# Nanobody mutations against mouse FKBP7

Our target is the FKBP-type domain of mouse peptidyl-prolyl cis-trans isomerase FKBP7.

Target sequence: GDLLNAHYDGYLAKDGSKFYCSRTQDEGHPKWFVLGVGHVIKGLDIAMMDMCPGEKRKVIIPPSFAYGKEGYAEGKIPPNATLMFEIELYAVT

Starting nanobody, numbered sequentially along the chain: QVQLVESGGGLVQAGGSLRLSCAASGSDHFTVMFGWYRQAPGKQRDFLAVIGYHLHQHYADSVKGRFTISRDNAKNTAYLQMNSLKVEDTAVYYCAADLYAVFITRYWGQGTQVTVSS

Every structure and effect we discuss is a model's prediction, plausible but unverified by experiment.

## Step 1

We begin by mutating the binder's threonine 31 to isoleucine, glycine 52 to leucine and phenylalanine 103 to isoleucine. The starting design, our incumbent, has no reliable placement on the target, so we cannot say what they touch. The predicted complex is less stable. It too is unplaced, leaving no contacts to explain why.

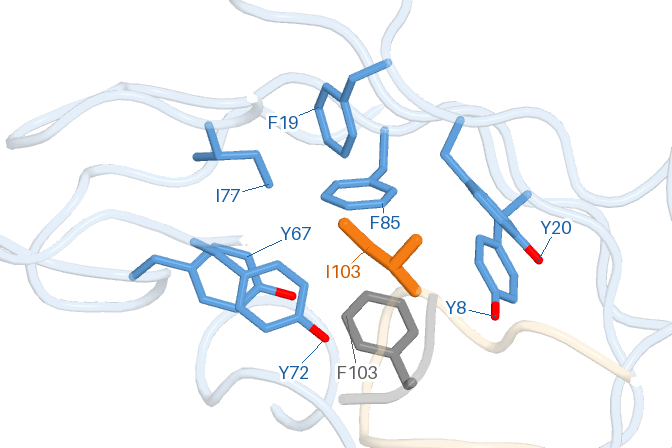
Phenylalanine 103 to isoleucine near target Tyr8, Phe19 and Tyr20, with the old side chain gray, the new orange and target residues blue. Dashes in these pictures mark polar contacts in a single prediction; the discussion ignores those that don't recur across predictions.

## Step 2

Next, in the binder's CDR3, we change aspartate 98 to glycine, leucine 99 to valine and phenylalanine 103 to tyrosine. The modelled grip is looser, and the pose stays uncertain. Glycine may make the loop floppier, but that is conjecture.

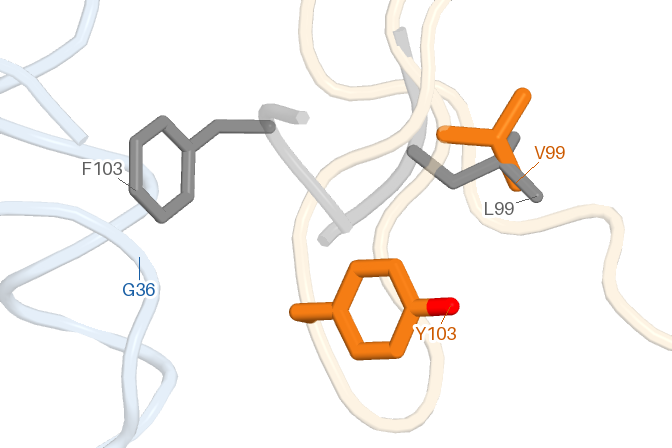
Phenylalanine 103 to tyrosine and leucine 99 to valine with target Gly36, the old binder overlaid on the new pose.

## Step 3

Now take aspartate 98 to tyrosine, tyrosine 100 to serine and phenylalanine 103 to histidine. Predicted binding worsens. With neither design reliably docked, we cannot trace the cause.

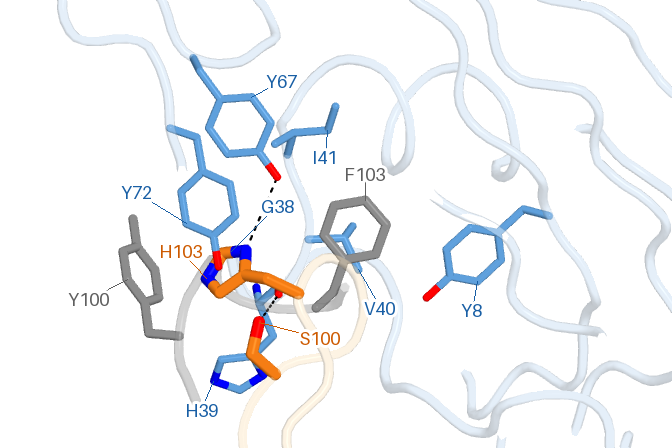
Phenylalanine 103 to histidine and tyrosine 100 to serine near target Tyr8, His39 and Tyr67.

## Step 4

Here we try valine 32 to threonine, leucine 99 to isoleucine and tyrosine 100 to isoleucine. This is a weaker predicted binder than the incumbent. All the new side chains branch close to the backbone, but we have no trustworthy pose to judge their fit.

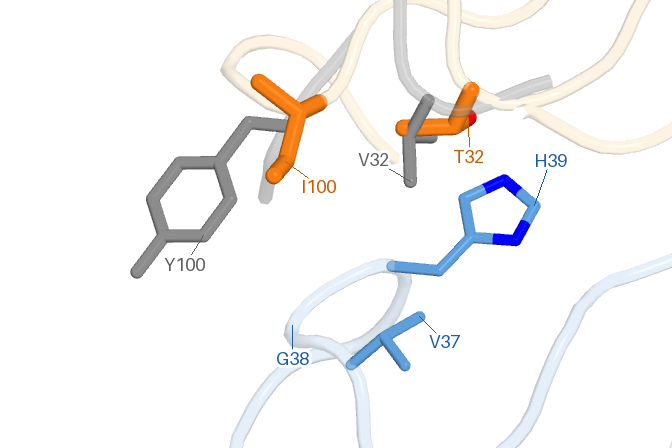
Valine 32 to threonine and tyrosine 100 to isoleucine near target Val37, Gly38 and His39.

## Step 5

Consider methionine 33 to aspartate, histidine 56 to lysine and isoleucine 104 to phenylalanine, one mutation in each binding loop. All told, the variant is expected to bind more weakly, and its contacts remain unresolved.

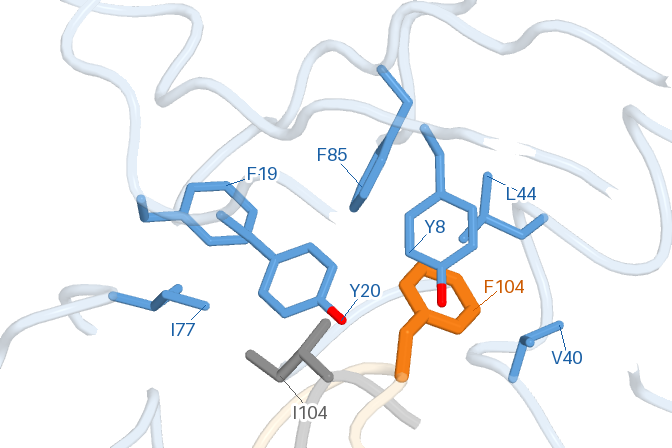
Isoleucine 104 to phenylalanine near target Tyr8, Phe19 and Tyr20.

## Step 6

Back in CDR3, we mutate leucine 99 to phenylalanine, tyrosine 100 to glutamate and alanine 101 to serine. Predicted affinity hardly moves, so the incumbent stays. A tie between unplaced designs says little about what these positions need.

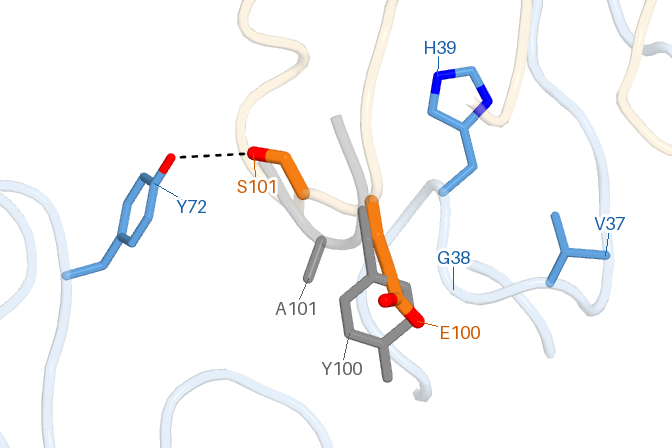
Alanine 101 to serine and tyrosine 100 to glutamate near target Val37, His39 and Tyr72.

## Step 7

We turn to valine 102 to leucine, isoleucine 104 to methionine and arginine 106 to tryptophan. The computed complex is less stable. We have added bulk and removed a charge, but no dependable pose tells us which matters.

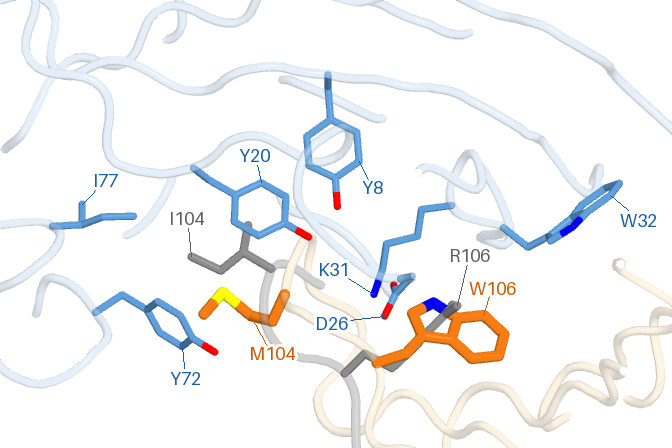
Isoleucine 104 to methionine and arginine 106 to tryptophan near target Tyr20, Asp26 and Trp32.

## Step 8

What about aspartate 98 to proline, tyrosine 100 to phenylalanine and isoleucine 104 to arginine? The predicted grip loosens. Proline restricts the backbone and arginine is costly to bury, though without a firm pose these are only possibilities.

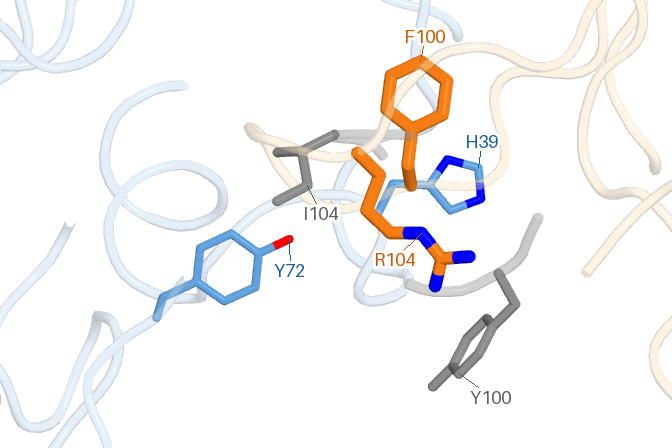
Isoleucine 104 to arginine and tyrosine 100 to phenylalanine near target His39 and Tyr72, the old binder overlaid on the new pose.

## Step 9

We pair two CDR2 mutations, valine 50 to threonine and histidine 56 to phenylalanine, with phenylalanine 103 to tyrosine. The computed verdict is worse binding, again with no reliable contacts to explain it.

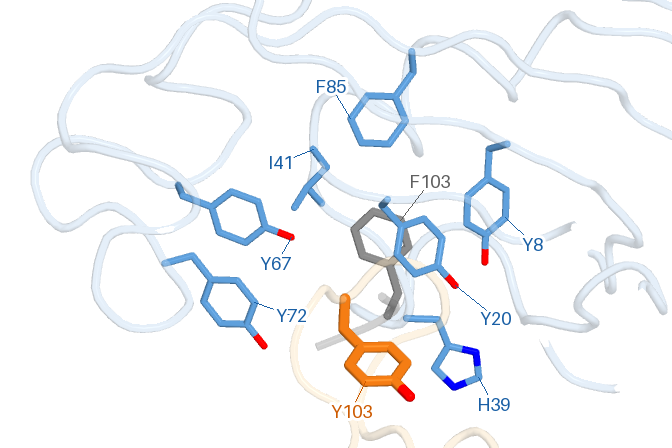
Phenylalanine 103 to tyrosine near target Tyr8, Tyr20 and Tyr67.

## Step 10

Now three neighbors each shrink: phenylalanine 103 to isoleucine, isoleucine 104 to valine and threonine 105 to serine. Predicted binding is about the same as the incumbent's. The pose is still unsettled, and we keep the starting design.

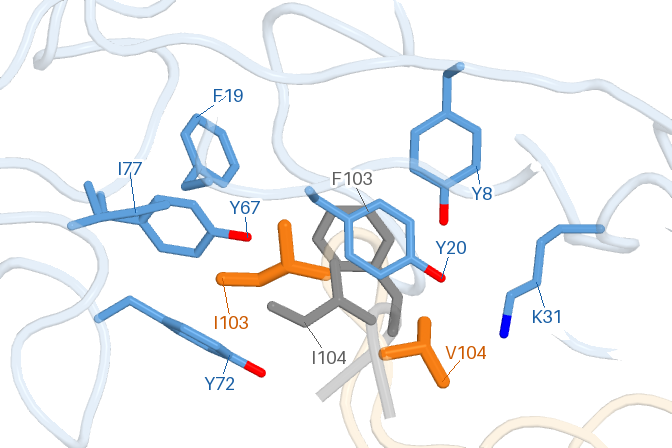
Phenylalanine 103 to isoleucine and isoleucine 104 to valine near target Phe19, Tyr20 and Tyr72, the old binder overlaid on the new pose.

## Step 11

Take glycine 52 to asparagine, phenylalanine 103 to leucine and arginine 106 to aspartate. The variant is predicted to bind more weakly. It docks no more convincingly, so we cannot single out the charge reversal.

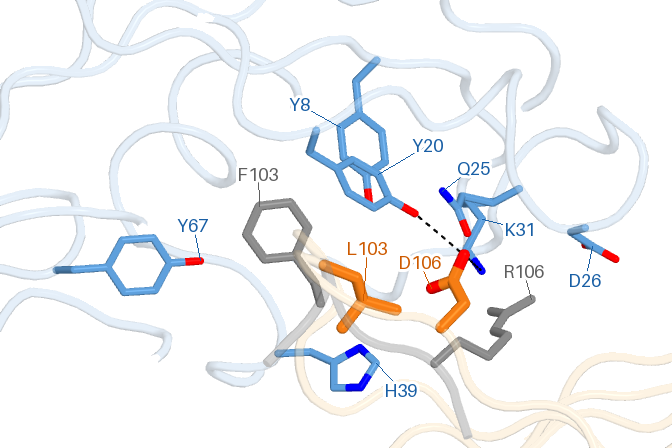
Phenylalanine 103 to leucine and arginine 106 to aspartate near target Tyr20, Asp26 and Lys31.

## Step 12

We mutate histidine 29 to aspartate, methionine 33 to leucine and histidine 56 to lysine, none with established contacts. Predicted affinity rises, and this becomes the incumbent.

Now we have a pose to read. The binder's Leu33 rests against target Trp32 and His39. Its Lys56 forms a salt bridge with target Asp2, packs against Leu3 and hydrogen-bonds to the backbone of Thr93. Binder Asp29 finds no lasting partner.

A hydrophobic side chain against rings and a positive charge beside an acid both make chemical sense. But Lys56 also appeared in step 5, alongside aspartate at 33, so its value probably depends on its company.

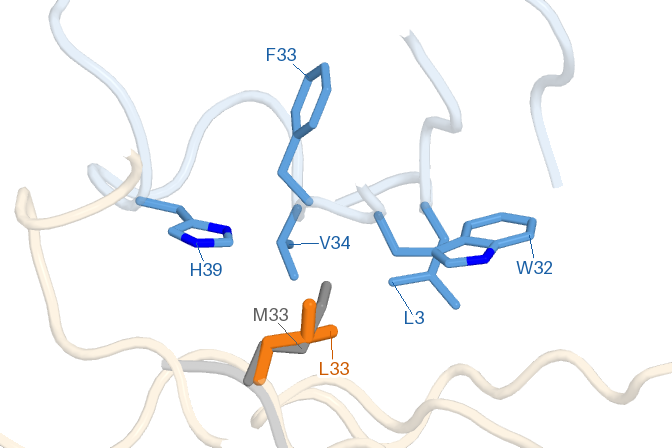
Methionine 33 to leucine near target Leu3, Trp32 and His39.

## Step 13

On this background we try threonine 31 to asparagine, glycine 52 to alanine and isoleucine 104 to tyrosine. Binder Thr31 has no steady contact, Gly52 grazes target Leu3 and Val34, and Ile104 lies against target Phe19, Tyr20 and Tyr72. The predicted complex is far more stable, and we carry all three forward.

The pose shifts. Binder Tyr104 packs against target Lys31, Trp32 and Phe33, hydrogen-bonds to the backbone of Trp32, and uses its own backbone to bond with Tyr20. Binder Asn31 meets target His39, while Ala52 just brushes target Val34.

Elsewhere, binder Leu33 trades target His39 for Leu3, and binder Val32 leaves target Val34 and His39. The framework joins in, with Tyr37 against target His29 and Arg45 in a salt bridge with target Glu27. Tyrosine's ring and hydroxyl plausibly anchor this arrangement, though no variant isolates its contribution.

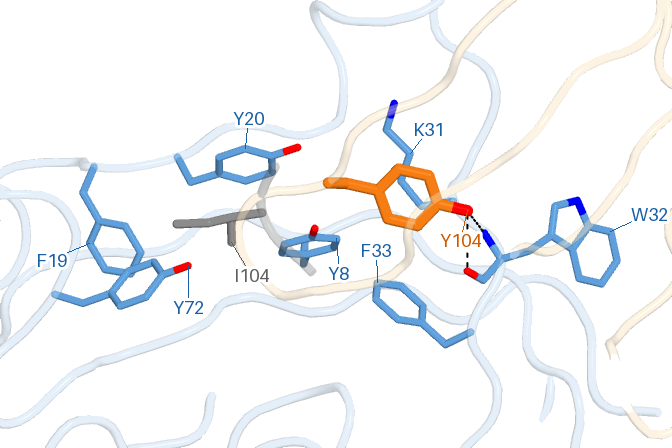
Isoleucine 104 to tyrosine near target Tyr20, Lys31, Trp32 and Phe33.

## Step 14

Next come aspartate 98 to asparagine, tyrosine 100 to threonine and alanine 101 to valine. Binder Asp98 skims target Trp32, Tyr100 covers target Phe33, Val34, Val37 and His39, and Ala101's backbone hydrogen-bonds to target Tyr8. The modelled grip is far looser.

Asn98 still skims Trp32, but Thr100 holds nothing steadily. Val101 packs against target His39 and Val40 and loses the hydrogen bond. Binder Val102 leaves target Ile41 and Phe85, and Leu33 leaves target Leu3, although Lys56 gains target Gly1. In this pose, threonine is probably too short to replace the ring.

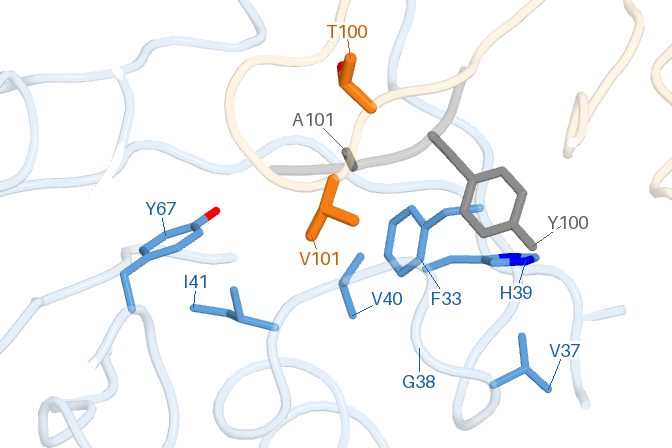
Alanine 101 to valine and tyrosine 100 to threonine near target Phe33, His39 and Val40.

## Step 15

We try leucine 33 to lysine, tyrosine 100 to threonine and phenylalanine 103 to tryptophan. Binder Leu33 touches target Leu3 and Trp32, Tyr100 covers the patch we just saw, and Phe103 nestles among target Phe19, Tyr20, Tyr72 and Ile77. Predicted binding worsens sharply.

The reliable pose is gone. A charge on a hydrophobic surface, a missing ring or an oversized one could each contribute.

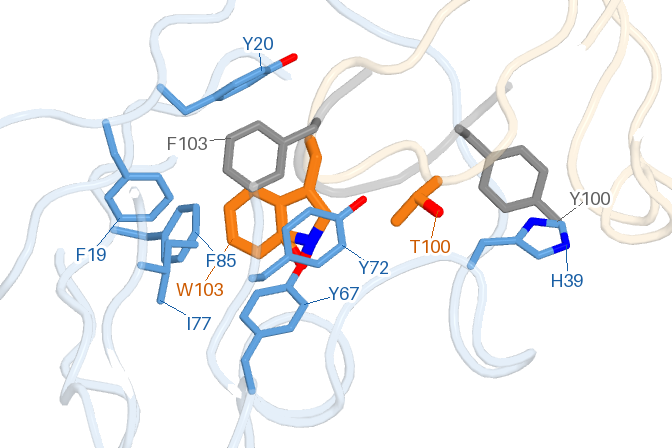
Phenylalanine 103 to tryptophan and tyrosine 100 to threonine near target Tyr20, His39 and Tyr72.

## Step 16

Consider leucine 33 to valine, aspartate 98 to methionine and alanine 101 to tyrosine. In the incumbent these respectively pack on target Leu3 and Trp32, graze Trp32, and bond to Tyr8. This is a far weaker predicted binder.

Val33 only brushes target Trp32, Val34 and His39, Met98 still grazes Trp32, and Tyr101 has no stable contact. Binder Val102 loses its backbone bond to target Tyr8, and Tyr100 leaves target Val34 and Val37. New links appear, from binder Tyr100, Val102 and Arg106 to the target's Trp32 backbone, Tyr72 and Asp26 respectively, but apparently cannot compensate. Valine may lack reach, and bulk at 101 may unseat the loop.

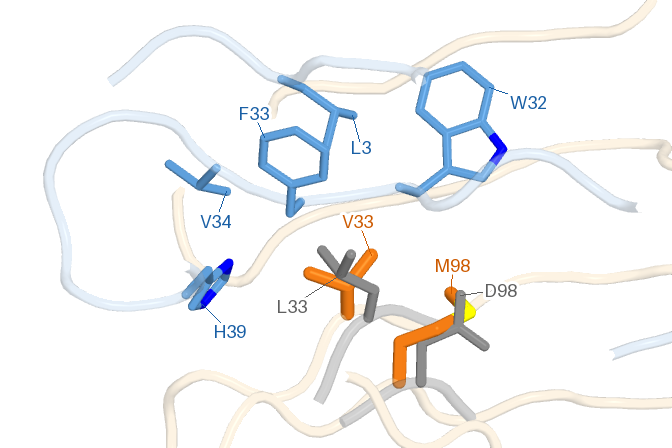
Leucine 33 to valine and aspartate 98 to methionine near target Leu3, Trp32 and Val34.

## Step 17

Now take alanine 52 to asparagine, histidine 58 to tyrosine and phenylalanine 103 to leucine. Binder Ala52 brushes target Val34, His58 rests on target Trp32, and Phe103 sits among target Phe19, Tyr20, Tyr72 and Ile77. Computed affinity drops steeply.

Again we lose the pose. Leucine may fill that aromatic pocket poorly, or the larger CDR2 residues may crowd the interface.

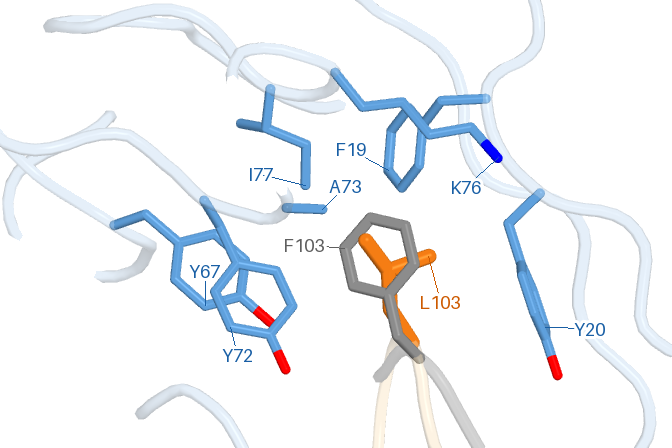
Phenylalanine 103 to leucine near target Phe19, Tyr20, Tyr72 and Ile77.

## What this target wants

Our best design comes from step 13 and retains step 12's mutations. It is predicted to bind far better than the start, with moderate confidence in its interface.

Final sequence: QVQLVESGGGLVQAGGSLRLSCAASGSDDFNVLFGWYRQAPGKQRDFLAVIAYHLKQHYADSVKGRFTISRDNAKNTAYLQMNSLKVEDTAVYYCAADLYAVFYTRYWGQGTQVTVSS

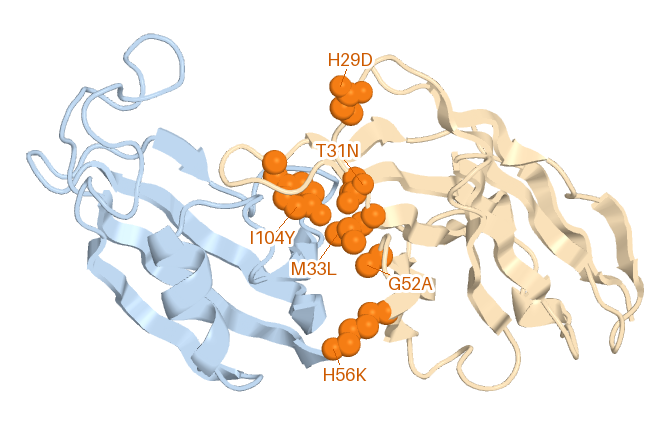
The final complex, target pale blue and binder pale orange, with side chains that differ from the start as orange spheres.

The predictions favor a CDR3 with aromatics at 100, 103 and 104: tyrosine over target Val34 and His39, phenylalanine among target Phe19, Tyr20 and Tyr72, and tyrosine along target Trp32. Between them, a small Ala101 and hydrophobic Val102 offer their backbones to target Tyr8.

They also favor surrounding target Trp32 with binder Leu33, Phe47, Val50 and His58, and meeting target Asp2 and Glu27 with positive charges at binder 56 and 45.

These mutations came in groups, so individual lessons remain inferences. In this pose, the predictions argue against charging or shortening binder 33, removing the ring at 100, enlarging 52 or 101 beyond alanine, and resizing 103.